Client: The target is a peptidase S24/S26A/S26B/S26C domain-containing protein from unclassified Candidatus Melainabacteria, possibly just one domain of it.

Its sequence: MEALMFSGTVKKIDNFLYLNKKLFGLKIYDSRVPAGMPATAEDSYEVFDFEDYLRADDERSFMLRVAGDSMIEAGIYDGDLIVVDKKIQPTHGVIVVAIIDGGYTVKYLRKKGNKNYLRAANPKYKDIYPESEFKIVGVVTGSVRKF

The starting 64-residue minibinder: GPEPYAVIQYDPEEGIYKHYYVVKDEDGTVTILDVNTGEIKIYENADLRIEVKDSRIEIVVEEN

In silico complex, binder last:
């Protein structure tokens, strides 16, 4: 068996890669995280389910399904699964899941002095400079898409 | 048909996101393209698993 530095898992259970939380050994929330476009009503309801997970905080990592196109130049597209690590200290240049204005987003974390701001990997989106409502949920450590 | 995947891993030592395309063909061939370097690895008669272990995505190839 070859265990390499570049890693990811697929169990051959009839293409259930995205359907069962237990396939990855992590919880998979069926809430979509807006990646760029304004969320529809369906996308907006995901915020409340995600908050229950944050309160239970007994696991280091979890998965989310991405909604929108704000991270396409980082290779993360609508419908992708991302792995979020809640314990890694966020540093400049990593991709984070953050809470902004009551909603969740996936963006690059940018640091300048003592200030944090968020940047999309898509030139059609402006930088986001949140004040009191900015909270980093975790660092994105990877993603997977089946075509 | 083929089972293609796009995989991204954060490499904390290099501080970068590494990109891979991984394809398992119907004949049991697994091909891994490192998008950053252009390196291609090919494994014949192999099983492919993409796992999450220790908050990391792992591409695991088991040759038969």
């Amino acid at each position: 068996m070859e265990a390499l530095m570049f890693s990811g898992t697929v169990k051959k259970i009839d293409n259930f890669l995205y359907l069962n939380k237990k396939l990855f050994g992590l919880k998979i929330y069926d809430s979509r995280v807006p990646a760029g476009m304004p969320a529809t009503a369906e996308d907006s309801y995901e915020v409340f389910d995600f908050e229950d997970y944050l309160r239970a905080d007994d696991e280091r990592s979890f998965m989310l399904r991405v909604a929108g196109d704000s991270m396409i130049e980082a290779g993360i597209y609508d419908g992708d699964l991302i792995v979020v690590d809640k314990k890694i200290q966020p540093t400049h240049g990593v991709i984070v899941v953050a809470i902004i204005d009551g909603g969740y987003t996936v963006k690059y974390l940018r640091k300048k002095g003592n200030k944090n701001y968020l940047r999309a990997a898509n030139p059609k989106y402006k930088d986001i400079y949140p004040e009191s409502e900015f909270k980093i949920v975790g660092v994105v450590t990877g993603s997977v898409r089946k075509f | 048909g083929p089972e293609p995947y796009a995989v991204i891993q954060y490499d904390p030592e290099e501080g970068i996101y590494k990109h891979y395309y991984v394809v398992k063909d119907e004949d049991g061939t697994v091909t891994i393209l490192d998008v950053n370097t252009g390196e291609i690895k090919i494994y014949e008669n192999a099983d492919l698993r993409i796992e999450v272990k220790d908050s990391r995505i792992e591409i695991v190839v088991e040759e038969n």

How does the binder sit?

Consultant: Its first strand pairs, backbone to backbone, with the target stretch from Thr141 to Phe147. Binder Tyr17 lies against target Val94 and Ile95, while binder Val52 and Ile57 cover a largely hydrophobic patch around target Val83. All structures and binding effects here are computed predictions, not laboratory measurements.

Client: What about histidine in place of Ile8 and tryptophan in place of Tyr17 in the binder?

Consultant: Ile8 touches target Gly75 and pairs with Ser143; Tyr17, besides packing, hydrogen-bonds to the backbone of target Ile95 and Val140. The candidate is predicted to bind far worse. His8 bonds to target Ala74, but the binder shifts and Trp17 rests on target Thr141 and Gly142, without tyrosine's hydrogen bonds.

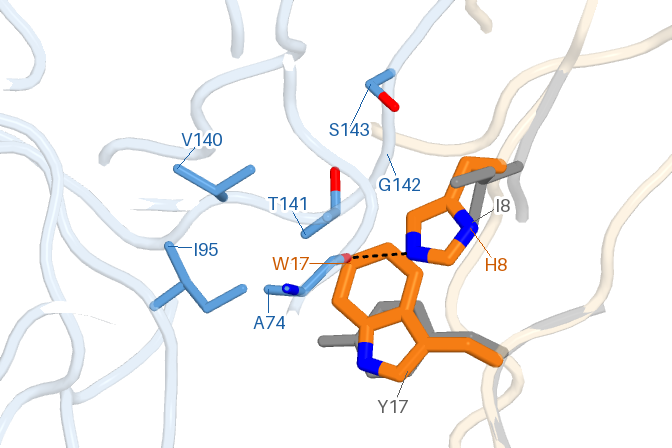
Histidine at 8 and tryptophan at 17 near target Ala74 and Thr141, with old side chains gray, new ones orange and target residues blue. The close-ups each come from a single predicted structure, whose polar contacts are dashed; the text follows the consensus of the predictions, so the two can differ.

Client: And tryptophan in place of Tyr17 with alanine in place of Glu58?

Consultant: Glu58, unlike Tyr17, has no lasting target contact. This pair scores far below the start. No reliable pose emerges, and I suspect the lost tyrosine.

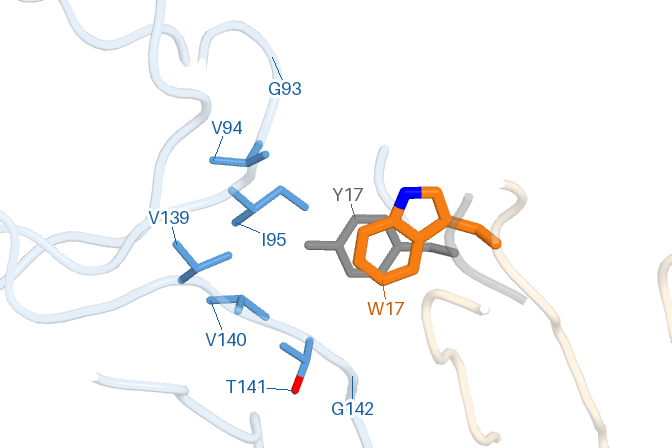
Tryptophan at 17 with target Val94, Ile95 and Val140.

Client: Threonine in place of Ile8, plus aspartate in place of Tyr21?

Consultant: Ile8 sits by target Gly75, and second-strand Tyr21 leans on target Phe147. The candidate is expected to be a stronger binder and becomes the running best. In a shifted pose, Thr8 keeps the backbone pairing and adds packing and a hydrogen bond with target Ser143, while Asp21 makes no steady contact. The small hydroxyl side chain plausibly suits that serine, though neither replacement is isolated.

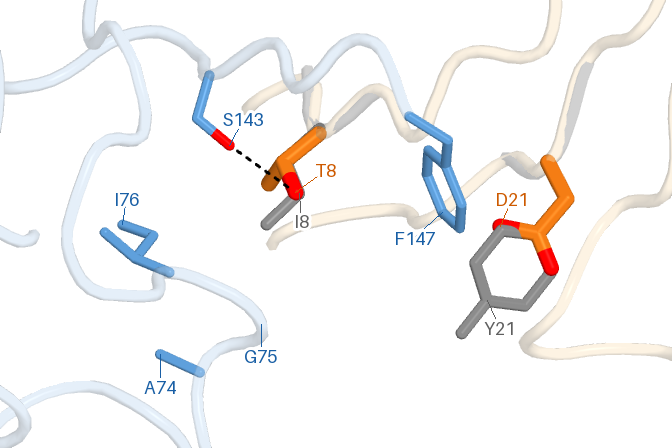
Threonine at 8 and aspartate at 21 with target Ser143 and Phe147.

Client: What does tryptophan in place of Tyr17 do alone?

Consultant: Tyr17 still bonds to target Ile95 and Val140. Replacing it is predicted to weaken binding severely, leaving no dependable pose. The larger indole probably cannot reproduce the fit of tyrosine's ring and hydroxyl.

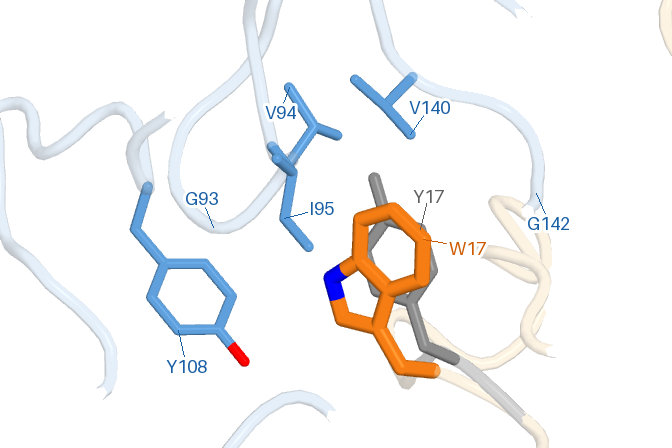
Tryptophan at 17, overlaid on the earlier pose, with target Val94, Ile95 and Val140.

Client: Histidine in place of Tyr17, with leucine in place of Val52?

Consultant: Besides Tyr17's site, this involves fifth-strand Val52, which packs against target Phe24, Leu26 and Val83. The pair is expected to hurt badly. The binder's position becomes uncertain; histidine may be too short to bond as tyrosine does, and leucine's share is unknown.

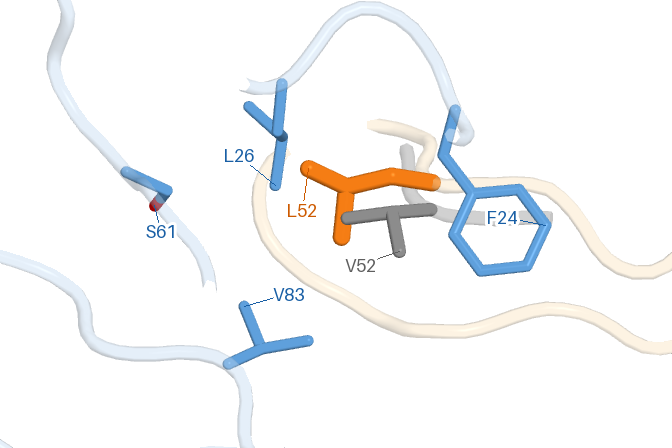
Leucine at 52 with target Phe24, Leu26 and Val83.

Client: Isoleucine in place of Ala6?

Consultant: Ala6 pairs with target Arg145 and nestles against it and Phe147. The candidate scores far below the running best. Ile6 keeps those contacts, but the binder moves, suggesting too little room for a branched side chain.

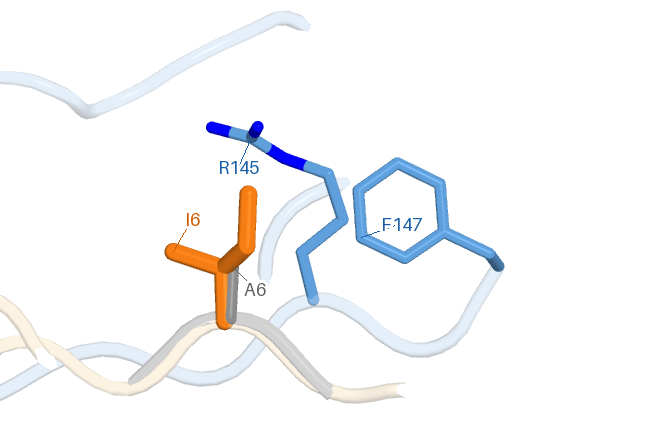
Isoleucine at 6 with target Arg145 and Phe147.

Client: And leucine in place of Ala6?

Consultant: It takes over the same spot by target Arg145 and Phe147, and is expected to give a much weaker binder. Those contacts persist, but the pose shifts and binder Ile50 leaves target Phe24. Bulk seems the common problem.

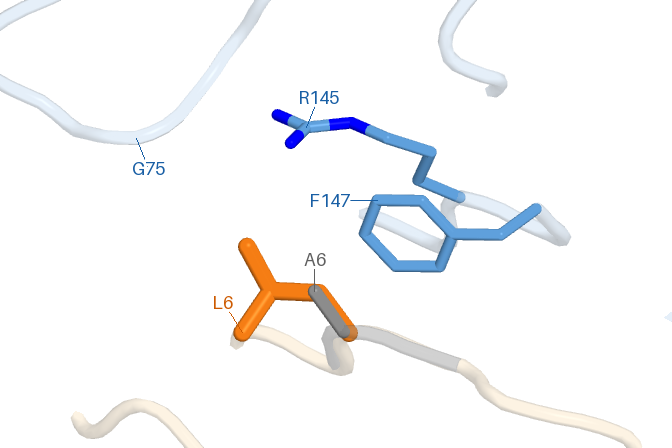
Leucine at 6 with target Gly75, Arg145 and Phe147.

Client: Valine in place of Tyr17 and tyrosine in place of Ile57?

Consultant: Tyr17 reaches the target's backbone, and sixth-strand Ile57 packs against target Val83, Gly142 and Ser143. Binding is predicted to be far worse, with no trustworthy pose. Valine lacks the reach and hydroxyl, and a ring at 57 may crowd the patch.

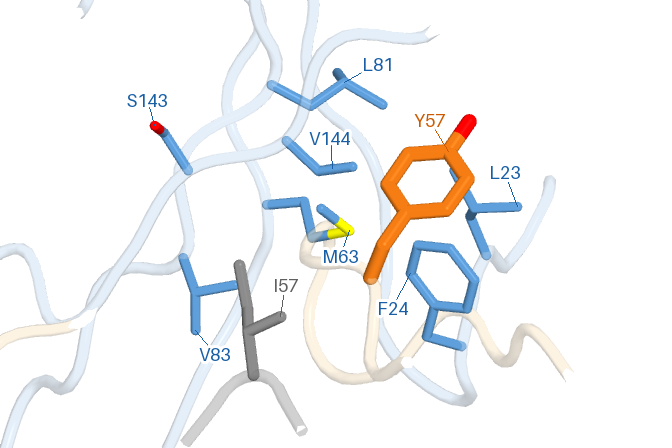
Tyrosine at 57, overlaid on the earlier pose, with target Val83 and Ser143.

Client: Methionine in place of Ser55, with glutamate in place of Ile57?

Consultant: Ser55, in a loop, hydrogen-bonds to target Ser61, Asp85 and Thr141; Ile57 covers target Val83. These replacements are expected to hurt greatly. No clear pose results, perhaps because they remove a hydroxyl from a polar site and put charge on a hydrophobic one.

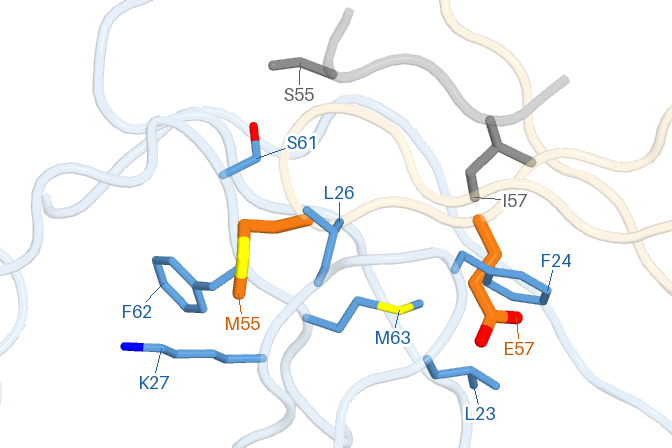
Methionine at 55 and glutamate at 57, overlaid on the earlier pose, with target Phe24, Leu26 and Ser61.

Client: Lysine in place of Glu44?

Consultant: Glu44, on the fourth strand, has no steady target contact. The candidate scores level with the running best, which stays. Lys44 makes none either, so the charge reversal probably goes unfelt.

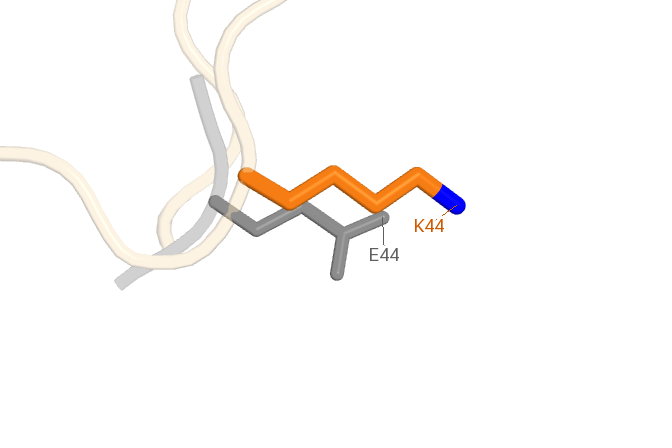
Lysine at 44, with no target residue near enough to draw.

Client: Isoleucine in place of Glu51?

Consultant: Glu51 only grazes target Phe24. Predicted binding is about unchanged, so the replacement is not kept. Despite a shifted pose, Ile51 also just brushes that ring, apparently burying little.

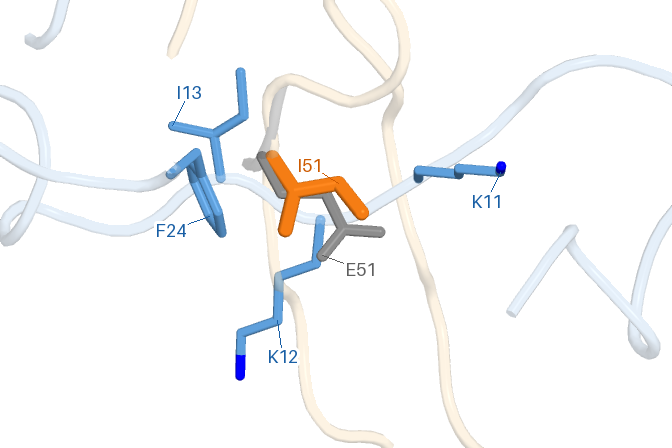
Isoleucine at 51 with target Phe24 and Ile13.

Client: Valine in place of Ser55?

Consultant: Ser55 bonds to target Ser61 and Asp85. This single replacement is predicted to weaken binding sharply. The pose is unresolved, likely because valine brings branching and no hydroxyl to a polar site.

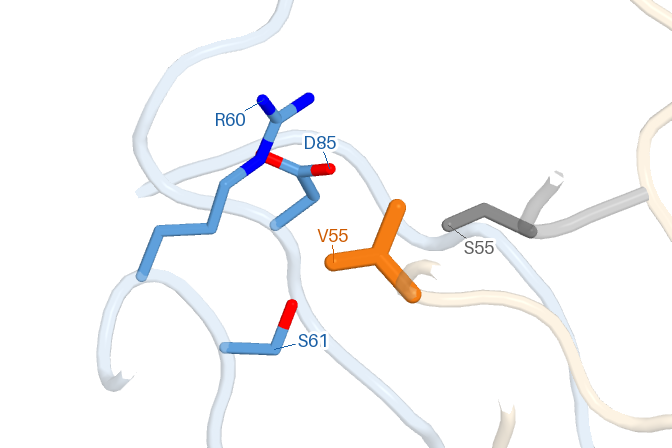
Valine at 55 with target Arg60, Ser61 and Asp85.

Client: Tyrosine in place of Pro4, and glutamine in place of Asn36?

Consultant: Pro4 pairs with and packs against target Phe147; Asn36, in a loop, has no regular contact. The candidate is predicted to bind better and becomes the running best. The contacts stay the same, so they don't explain it. Tyrosine may suit a strand better than proline, but the credit cannot be divided.

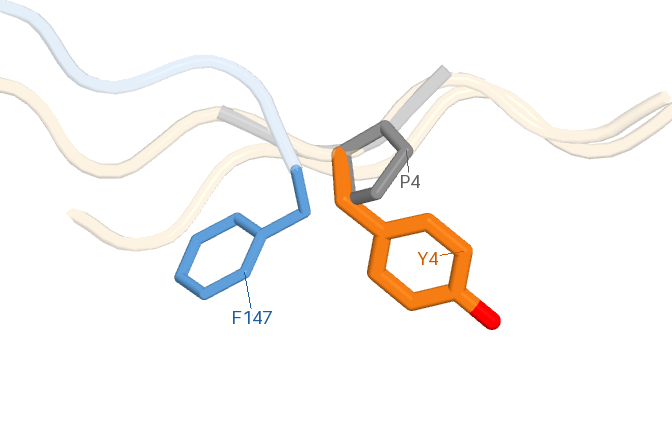
Tyrosine at 4 with target Phe147.

Client: Lysine in place of Thr8?

Consultant: Thr8 packs and hydrogen-bonds with target Ser143. The result scores far below the running best. Lys8 keeps the backbone pairing and bonds to target Gly75, but loses the extra serine bond and approaches target Arg145, where like charges probably repel.

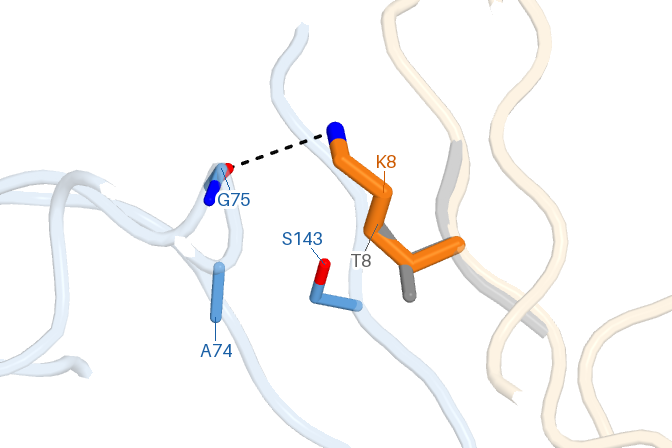
Lysine at 8 with target Ala74, Gly75 and Ser143.

Client: Asparagine in place of Val52?

Consultant: Val52 sits among target Phe24, Leu26 and Val83. The candidate is expected to be a much weaker binder. The pose shifts and Asn52 touches target Met63 instead; a polar amide presumably suits that greasy patch poorly.

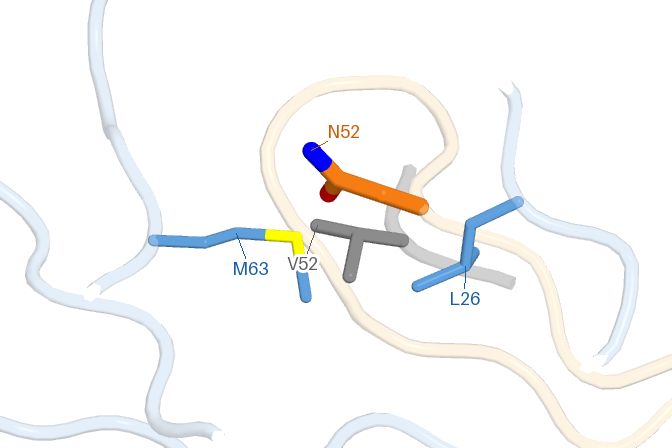
Asparagine at 52 with target Leu26 and Met63.

Client: Arginine in place of Tyr4?

Consultant: Tyr4 pairs with and leans on target Phe147. This replacement is predicted to strengthen binding, and it joins the running best. Arg4 makes the same contacts, leaving the gain unexplained, though its flat, charged tip could favor the aromatic ring.

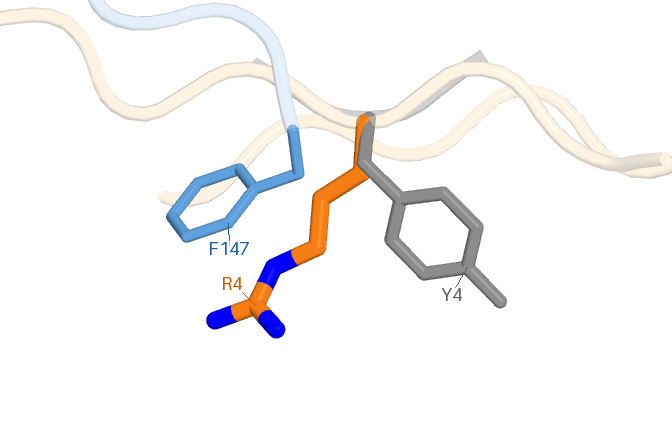
Arginine at 4 with target Phe147.

Client: Lysine in place of Ser55, with leucine in place of Ile57?

Consultant: Ser55 bonds to target Ser61, Asp85 and Thr141; Ile57 now touches target Val83, Gly142, Ser143 and Val144. The pair is predicted to bind far worse. Lys55 loses those bonds and meets the like charge of target Arg60, while Leu57 misses both valines. Either could be responsible.

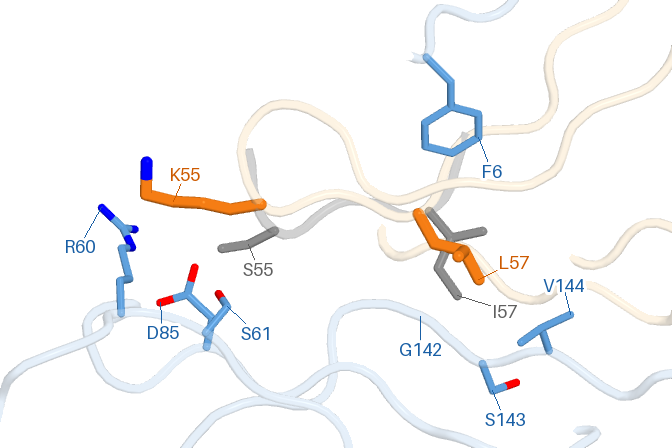
Lysine at 55 and leucine at 57 with target Arg60, Gly142 and Ser143.

Client: Leucine in place of Tyr5, and glutamine in place of Tyr17?

Consultant: Tyr5 rests on target Lys146, and Tyr17 on target Val94 and Ile95. Together the replacements are expected to hurt severely. The binder docks differently: Leu5 retains its contact, but Gln17 merely skims target Ala74, again pointing to the loss of Tyr17.

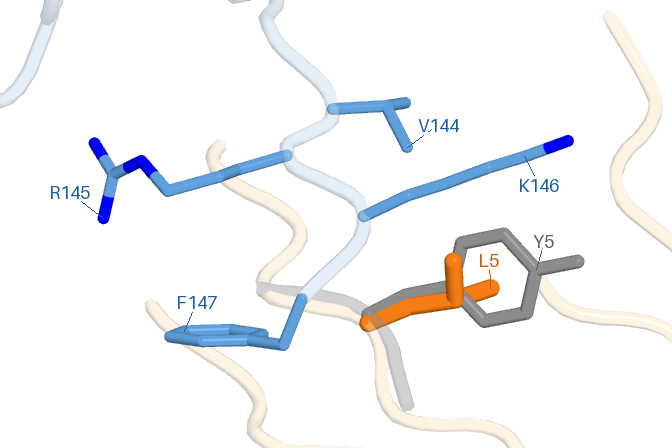
Leucine at 5 with target Lys146 and its neighbors.

Client: Phenylalanine in place of Tyr5, with tyrosine in place of Val52?

Consultant: Tyr5 touches target Lys146; Val52 touches target Phe24, Leu26 and Val83. The candidate scores below the running best. Both new residues keep those contacts, and binder Glu3 gains a salt bridge to target Lys146. However, Tyr52 bonds to target Ser61 while binder Ser55 loses that bond and its packing on target Asp85, so the large ring may disturb the loop.

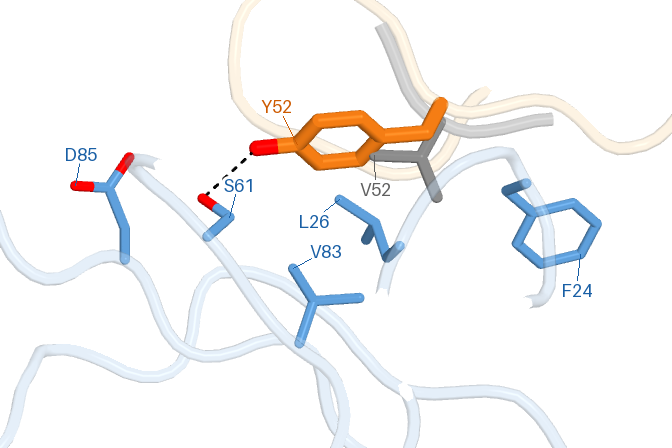
Tyrosine at 52 with target Phe24, Leu26, Ser61 and Val83.

Client: Which design comes out best overall?

Consultant: The one carrying Arg4, Thr8, Asp21 and Gln36. It is predicted to bind far better than the start, with a confidently modelled interface.

Its sequence: GPERYAVTQYDPEEGIYKHYDVVKDEDGTVTILDVQTGEIKIYENADLRIEVKDSRIEIVVEEN

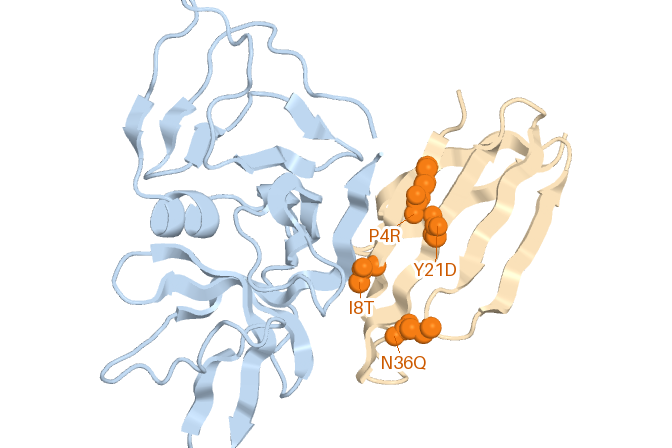
The final complex, target pale blue and binder pale orange, with side chains changed from the start as orange spheres.

Client: So what does this target want from a binder?

Consultant: The predictions favor a strand paired along target Thr141 to Phe147 through binder positions 4, 6, 8 and 10. That strand does best with arginine at 4, a small alanine at 6 and threonine at 8 facing target Ser143, alongside the unchanged Tyr10. They favor tyrosine at 17, whose ring and hydroxyl suit target Val94, Ile95 and Val140; every candidate replacing it scores far lower.

They also favor compact hydrophobic Val52 and Ile57 around target Val83, although 57 is never varied alone, and a small polar Ser55 by target Ser61 and Asp85. They disfavor bulk at 6, asparagine at 52, valine at 55, and lysine near target Arg145 or, less certainly, Arg60. The replacements at binder positions 44 and 51 make little predicted difference.